The surface covered by the binder lay across several β-strands of a cytoplasmic protein from Salmonella enterica, bordered by loops and part of a helix. It mixed aromatic and aliphatic side chains with acidic residues and glycines. The binder was a nanobody, with three variable loops, CDR1 to CDR3. All structures and binding effects described here were computed rather than measured.

Target sequence: MCRGLQEQGDDLTLPRAIDYYATLPTEVAARDLAQDIAALPYGITLVSIRMNDPQQGFMASFISTDAPQQWHMTEITCQLTDLAEKHGGSFDGWGAPVVQA

Starting nanobody: QVQLQESGGGLVQAGGSLTLSCAVSGLTVRNSTVGWFRQAPGKEREFVAAINALGGRTYYTDSVKGRFTISRDNAKNTVFLQMNSLKPEDTAVYYCAATRFEFEGRRWFESWFDYWGQGTQVTVSS

Co-folded model of the target and the binder:
């Protein structure tokens, strides 16, 4: 399942820190996901893996510096969704600061 | 300083409706992500609904979809949560929260929000 990025009213061509979040059933699955993500050409790197709650598994957090244009984020988030599901998890979403030109 | 003030909580019969308000000062709701969280007795605080900064897209936890509506009034710098078809399990303290950060996703974490109100009690009786 892929999530589309809604274009915001700011200048989305300006690079900014983008945080990405995924939930995996085990720490091993989260580390395997991180390896797959690191192989993508987007410069997305692992920040942390934390146990949320025994029922909710582990939250993996990632970061990149990138311009969050809608078509670009759609491409990235589709791949992250597929990779997270490959390891039995889910892609939770992403966030970035609003940047003014 | 940023301040968030919730109002509109109270006691309501199951099946009833209630509108919560979050009056914001110190930041502009048009440029802010604002959300509602709730905490039932003995439970962890959980996400209810959010409206993002730019574009005004809305997000809801599954248990409230179709019953709750989040909206904002930029002129009043206020965010609302319209709660319809209330159930006893909606009983909780409801907190308004805000951030200047933009988010897109299906899960919403407390750590994404920088500013919090003190909460308003909603009690739904059978």
């Amino acid at each position: 399942m892929c999530r589309g990025l809604q274009e915001q009213g700011d200048d989305l061509t300006l690079p900014r820190a983008i945080d990405y979040y995924a939930t995996l059933p085990t720490e091993v699955a989260a580390r395997d996901l991180a390896q797959d993500i690191a192989a993508l050409p987007y410069g997305i790197t692992l920040v942390s893996i934390r146990m949320n709650d025994p029922q909710q598994g582990f939250m993996a957090s990632f970061i990149s510096t990138d311009a969050p244009q809608q078509w670009h984020m759609t491409e990235i988030t589709c791949q992250l969704t597929d990779l997270a599901e490959k390891h039995g998890g889910s892609f939770d979403g992403w966030g970035a600061p609003v940047v003014q030109a | 300083q940023v301040q968030l003030q919730e109002s509109g909580g109270g006691l309501v019969q199951a099946g009833g409706s209630l509108t919560l308000s979050c009056a914001v000062s110190g930041l502009t709701v048009r440029n802010s992500t604002v959300g509602w969280f709730r905490q039932a007795p003995g439970k962890e605080r959980e996400f209810v609904a959010a409206i993002n900064a730019l574009g005004g897209r809305t997000y809801y936890t599954d248990s409230v979809k179709g019953r709750f509506t989040i909206s904002r009034d930029n002129a009043k710098n206020t965010v609302f949560l319209q709660m319809n078809s209330l159930k006893p399990e909606d009983t909780a303290v409801y907190y308004c929260a805000a951030t200047r950060f933009e988010f897109e996703g299906r899960r919403w974490f407390e750590s994404w929000f920088d500013y919090w109100g003190q909460g308003t009690q909603v009690t739904v009786s059978s």

Residues were numbered sequentially along each chain, not by an antibody scheme. Every replacement was made in the nanobody, on the best design so far, called the template.

## Design 1: Leu54Ser and Trp112Phe

Leu54Ser in CDR2 and Trp112Phe in CDR3 left predicted binding about the same. Both side chains became smaller, but neither this design nor the starting nanobody could be placed reliably on the target. The starting sequence remained the template.

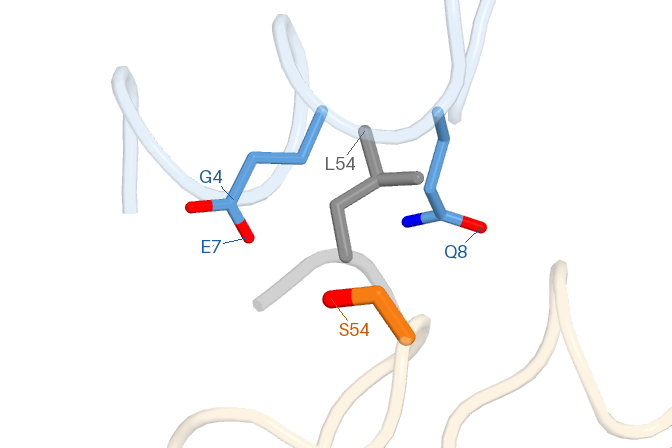
Leu54Ser near target Gly4, Glu7 and Gln8, with the old binder laid onto the new pose (old side chain gray, new orange, target residues blue). These views use one predicted model apiece and draw its polar contacts as dashes; some don't hold up in repeat predictions, and the text doesn't count them.

## Design 2: Asn31Ser

The predicted effect of Asn31Ser in CDR1 was neutral. Exchanging one small polar residue for another left the binding mode undefined, and the replacement was dropped.

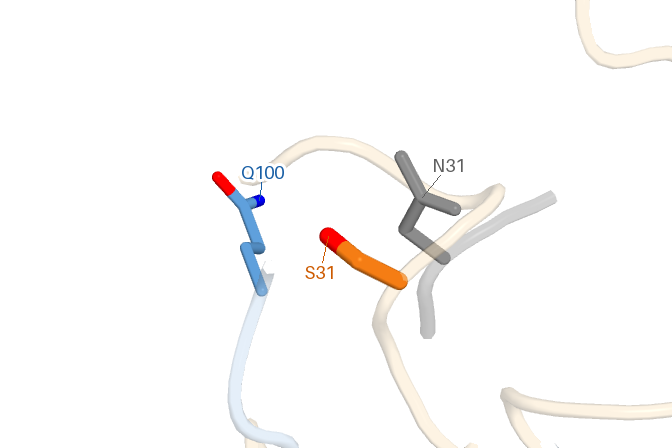
Asn31Ser beside target Gln100.

## Design 3: Arg100Leu

With Arg100Leu in CDR3, the nanobody was about as likely to bind, by the model. Removing the positive charge produced no dependable placement, so Arg100 stayed.

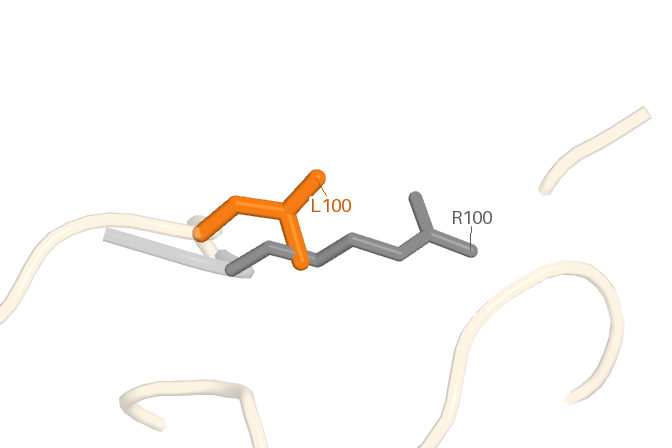
Arg100Leu, with no target residue near enough to draw.

## Design 4: Phe101Ile and Phe109Lys

Phe101Ile and Phe109Lys made no appreciable difference to predicted binding. Two CDR3 rings gave way to a branched and a basic side chain, but the complex remained too uncertain to interpret. Neither replacement was kept.

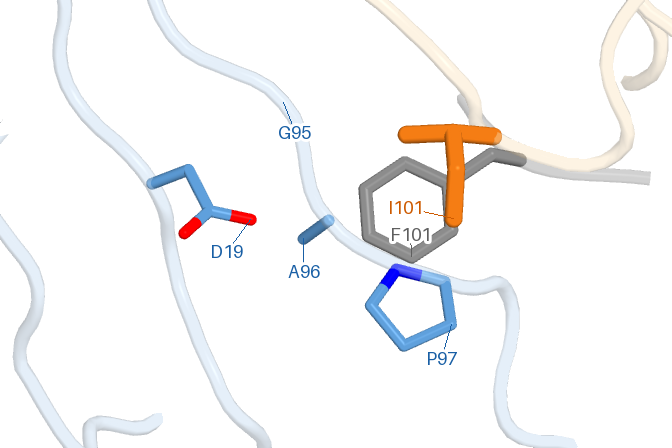
Phe101Ile with target Asp19, Gly95, Ala96 and Pro97.

## Design 5: Gly55Asp and Phe109Tyr

The design with Gly55Asp in CDR2 and Phe109Tyr in CDR3 was predicted to bind better and became the template. A defined complex now emerged. Binder Tyr109 rested against target Met59 and Asp92 and hydrogen-bonded to the latter, whereas binder Asp55 only grazed target Gln6 and Gln8. Tyrosine adds a hydroxyl that can donate to a carboxylate, which made it the likelier contributor, although the replacements were not tested separately.

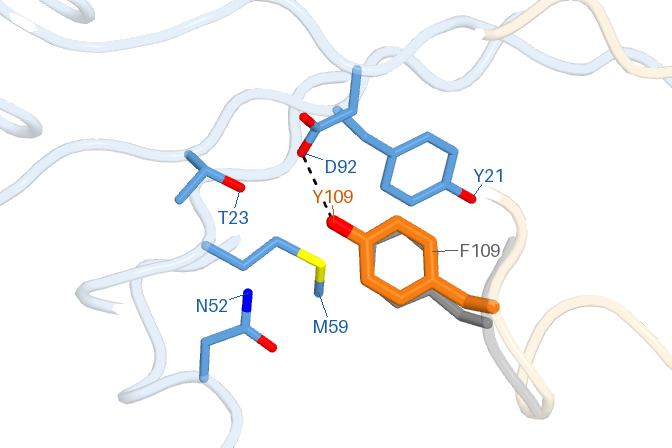
Phe109Tyr with target Tyr21, Thr23, Met59 and Asp92.

## Design 6: Arg106Leu

Arg106Leu in CDR3 was predicted to destabilize the complex. Binder Arg106 had touched target Met1 and shared a backbone hydrogen bond with target Asp92; with leucine, the placement became uncertain again. Leucine can make the same backbone bond, so arginine's charge or reach may have mattered near this acidic site. The template kept Arg106.

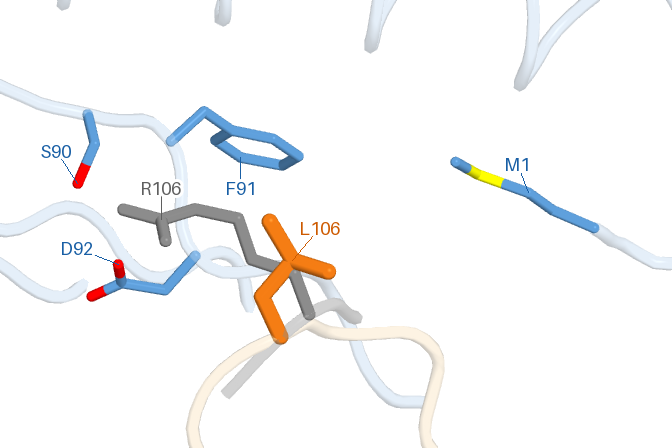
Arg106Leu with target Met1, Ser90, Phe91 and Asp92.

## Design 7: Phe101Trp and Glu104Asp

After Phe101Trp and Glu104Asp in CDR3, predicted binding was much stronger, and both were carried forward. Binder Phe101 had lain against target Ala96 and Pro97, and tryptophan extended this coverage to target Asp19 and Gly95. Binder Asp104, like the glutamate before it, packed against target Trp94 and shared a backbone hydrogen bond with it. Elsewhere, binder Leu54 reached target Gly9, and binder Glu102 came near the like charge of target Asp10.

The broader indole ring plausibly suited a patch left open by small residues, but a contribution from the shorter acid could not be excluded.

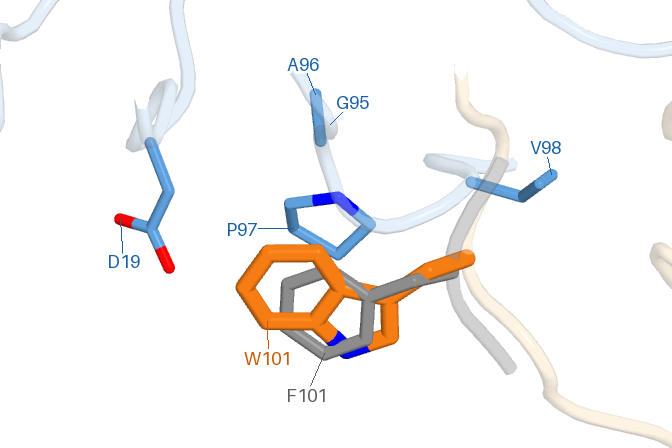
Phe101Trp with target Asp19, Gly95, Ala96 and Pro97.

## Design 8: Arg100Tyr and Arg107Met

Arg100Tyr and Arg107Met in CDR3 had a strongly negative predicted effect and were discarded. The positions kept their backbone hydrogen bonds to target Val98 and Asp92, respectively. However, binder Met107 lacked arginine's hydrogen bond to target Thr23, and binder Tyr109 no longer packed against target Asp92. Binder Arg106 gained a salt bridge to that aspartate and a hydrogen bond to target Ser90, evidently without compensating. Losing two positive charges against an acidic target may also have hurt, though neither replacement was isolated here.

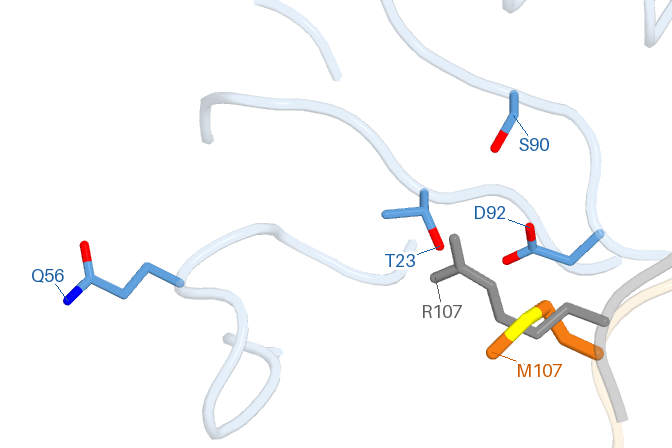
Arg107Met with target Thr23, Gln56, Ser90 and Asp92.

## Design 9: Glu102Ile

Glu102Ile in CDR3 was predicted to stabilize the complex and entered the template. The glutamate had sat near target Asp10. Isoleucine preserved the backbone hydrogen bond to target Ala96 and added packing against target Leu12 and Ala96. Binder Leu54 also moved from target Gly9 to Leu12, and binder Arg106 settled against target Asp92. Relief of charge repulsion and better nonpolar contact probably both contributed.

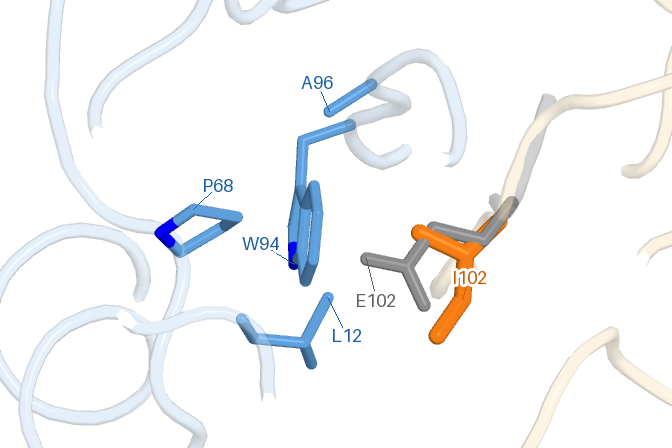
Glu102Ile with target Leu12, Pro68, Trp94 and Ala96.

## Design 10: Phe103Asp and Asp104Ser

Phe103Asp and Asp104Ser in CDR3 made the nanobody far less likely to bind, by the model. Binder Phe103 had covered target Gly95. In a shifted pose, binder Asp103 took over the contacts with target Trp94, while binder Ser104 only brushed target Asp92 and Gly93. Binder Arg100 lost its backbone bond to target Val98, and packing against target Leu12 and Ala96 diminished. The pair appeared to disturb the loop's alignment along the strand and was rejected.

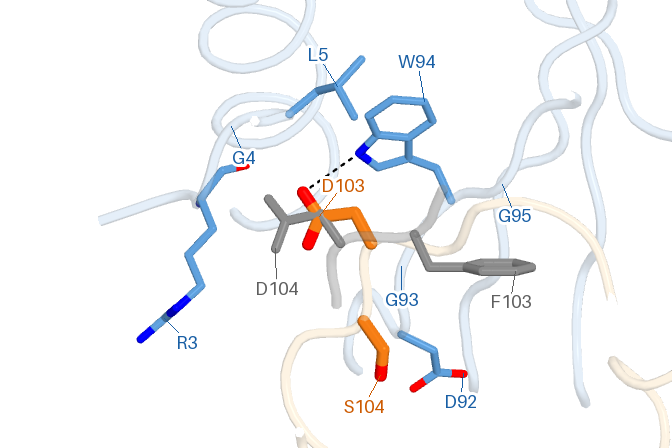
Phe103Asp and Asp104Ser with target Asp92, Gly93, Trp94 and Gly95.

## Design 11: Ile102Asp

Predicted binding was weaker with Ile102Asp. The backbone bond to target Ala96 survived, but the side chain left target Leu12 and Ala96 for Leu5, and binder Leu54 likewise moved from target Leu12 to Leu5. As with glutamate, an acid seemed poorly suited to this nonpolar patch, and isoleucine was retained.

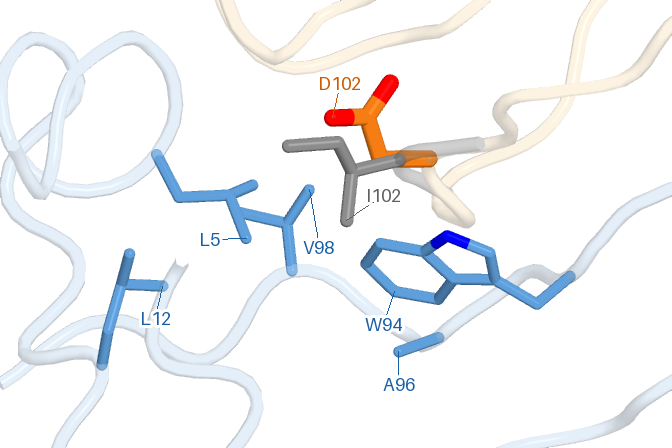
Ile102Asp with target Leu5, Leu12, Trp94 and Ala96.

## Design 12: Ile102Tyr

The Ile102Tyr design was predicted to bind about as well as the template, which stayed unchanged. Tyrosine kept the backbone bond and leaned on target Trp94 instead of Leu12 and Ala96. One hydrophobic contact could apparently substitute for another here.

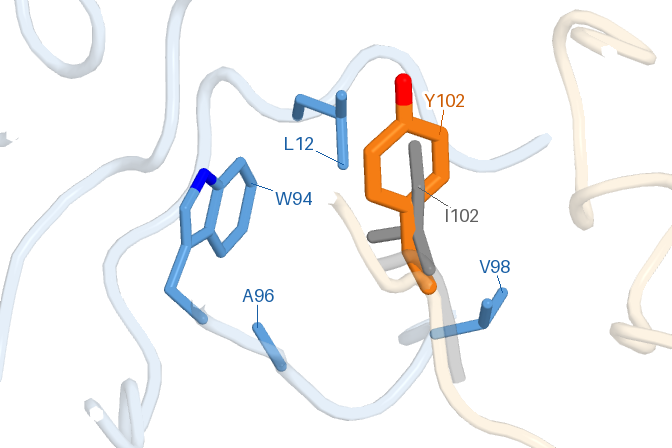
Ile102Tyr with target Leu12, Trp94, Ala96 and Val98.

## Design 13: Ile102Pro and Gly105Ser

Together, Ile102Pro and Gly105Ser in CDR3 were predicted to destabilize the complex severely and were not kept. No reliable placement remained. Proline lacks an amide hydrogen and restricts the backbone, so it may have disrupted pairing with target Ala96. Serine could also have crowded the loop where binder Gly105 had skimmed target Asp92 and Gly93.

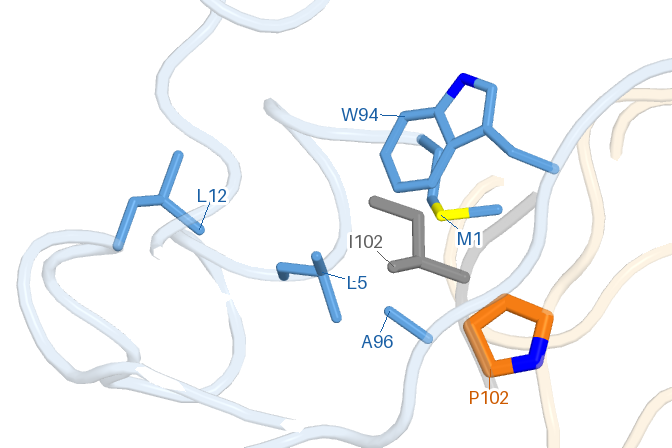
Ile102Pro with target Leu5, Leu12, Trp94 and Ala96.

## Design 14: Ala53Tyr

With Ala53Tyr in CDR2, the nanobody was predicted to bind much worse. Alanine had scarcely reached target Val98. Tyrosine packed against it, but binder Leu54 lost its contacts with target Asp10 and Val98, suggesting that the ring displaced a useful neighbor. Ala53 stayed.

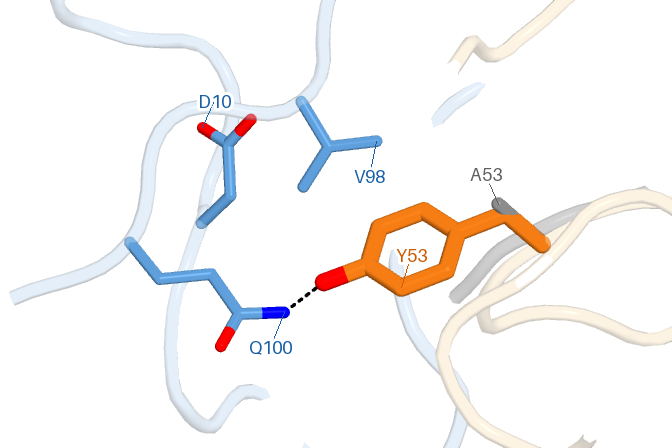
Ala53Tyr with target Asp10, Val98 and Gln100.

## Design 15: Gly105Asp

The predicted effect of Gly105Asp in CDR3 was negative, and glycine was retained. Aspartate made closer contact with target Gly93, but binder Arg107 stopped packing against target Asp92. Binder Tyr109 lost both its hydrogen bond to that residue and its contact with target Met59. Added bulk, or a second negative charge near target Asp92, probably unsettled this cluster.

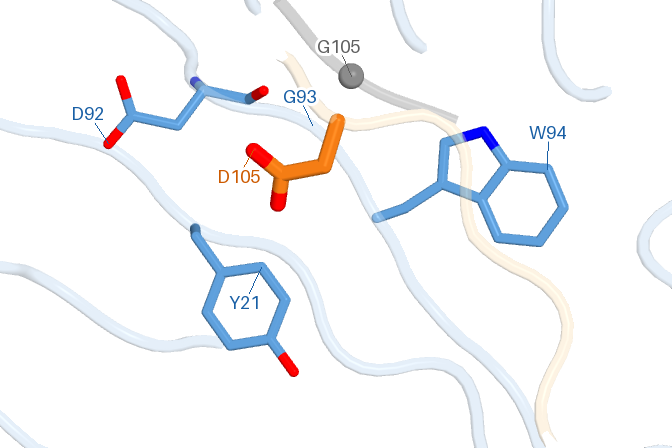
Gly105Asp with target Tyr21, Asp92, Gly93 and Trp94.

## Design 16: Phe103Tyr

Phe103Tyr in CDR3 gave much weaker predicted binding and was discarded. Phenylalanine had lain on target Gly95, whereas the tyrosine design could not be positioned with confidence. The site may have lacked room or a partner for the hydroxyl, but no dependable contacts were available to show this.

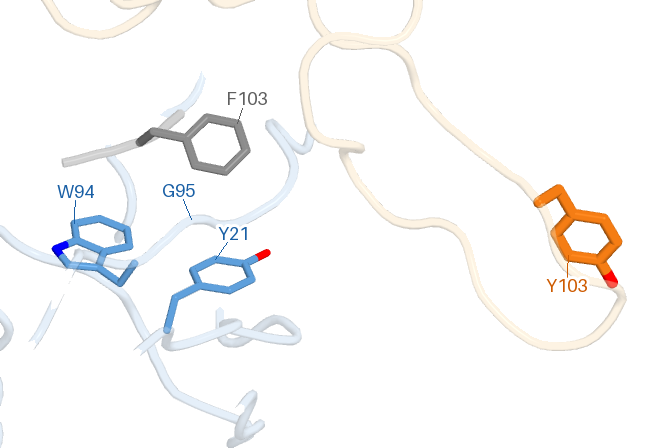
Phe103Tyr, laid onto the template's pose, with target Tyr21, Trp94 and Gly95.

## Design 17: Arg57Gln

Arg57Gln in CDR2 made the nanobody more likely to bind, by the model, and was adopted. Arginine had made only marginal contact with target Gln70, and glutamine had no consistent partner. Binder Arg106 also lost its packing against target Asp92. These contacts did not explain the gain.

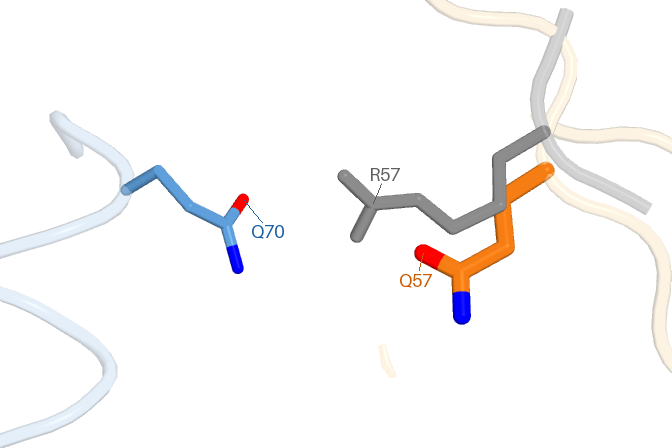
Arg57Gln near target Gln70.

## The resulting nanobody

Design 17 was the best overall and was predicted to bind far better than the starting nanobody, with a confidently modelled interface. It carried Gly55Asp, Arg57Gln, Phe101Trp, Glu102Ile, Glu104Asp and Phe109Tyr.

Final nanobody: QVQLQESGGGLVQAGGSLTLSCAVSGLTVRNSTVGWFRQAPGKEREFVAAINALDGQTYYTDSVKGRFTISRDNAKNTVFLQMNSLKPEDTAVYYCAATRWIFDGRRWYESWFDYWGQGTQVTVSS

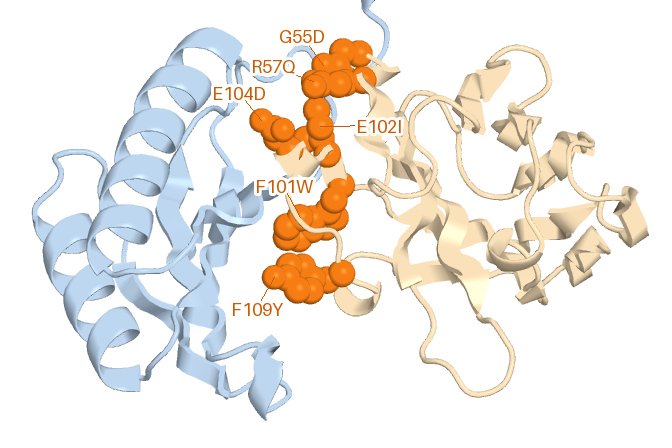
The final complex, with the target pale blue, the binder pale orange and side chains differing from the start as orange spheres.

## What the predictions favored

The predictions favored a CDR3 running along target residues 92 to 98, with backbone hydrogen bonds from binder Arg100 to target Val98, Ile102 to target Ala96, Asp104 to target Trp94, and Arg106 and Arg107 to target Asp92.

Over the nonpolar part of this stretch, the preferred binder side chains were tryptophan at 101 (introduced with Asp104), isoleucine or tyrosine at 102, and phenylalanine at 103. In CDR2, a small residue at 53 apparently let Leu54 cover target Asp10, Leu12 and Val98. Around target Asp92, hydrogen-bond donors were favored: arginines at binder positions 106 and 107 and tyrosine at 109, with glycine at 105.

The predictions argued against acids at binder positions 102 and 105, tyrosine at 53 or 103, and leucine at 106. Proline at 102, aspartate at 103 and methionine at 107 were also suspect, though tested only in pairs. A new contact tended not to pay when it cost neighboring residues theirs.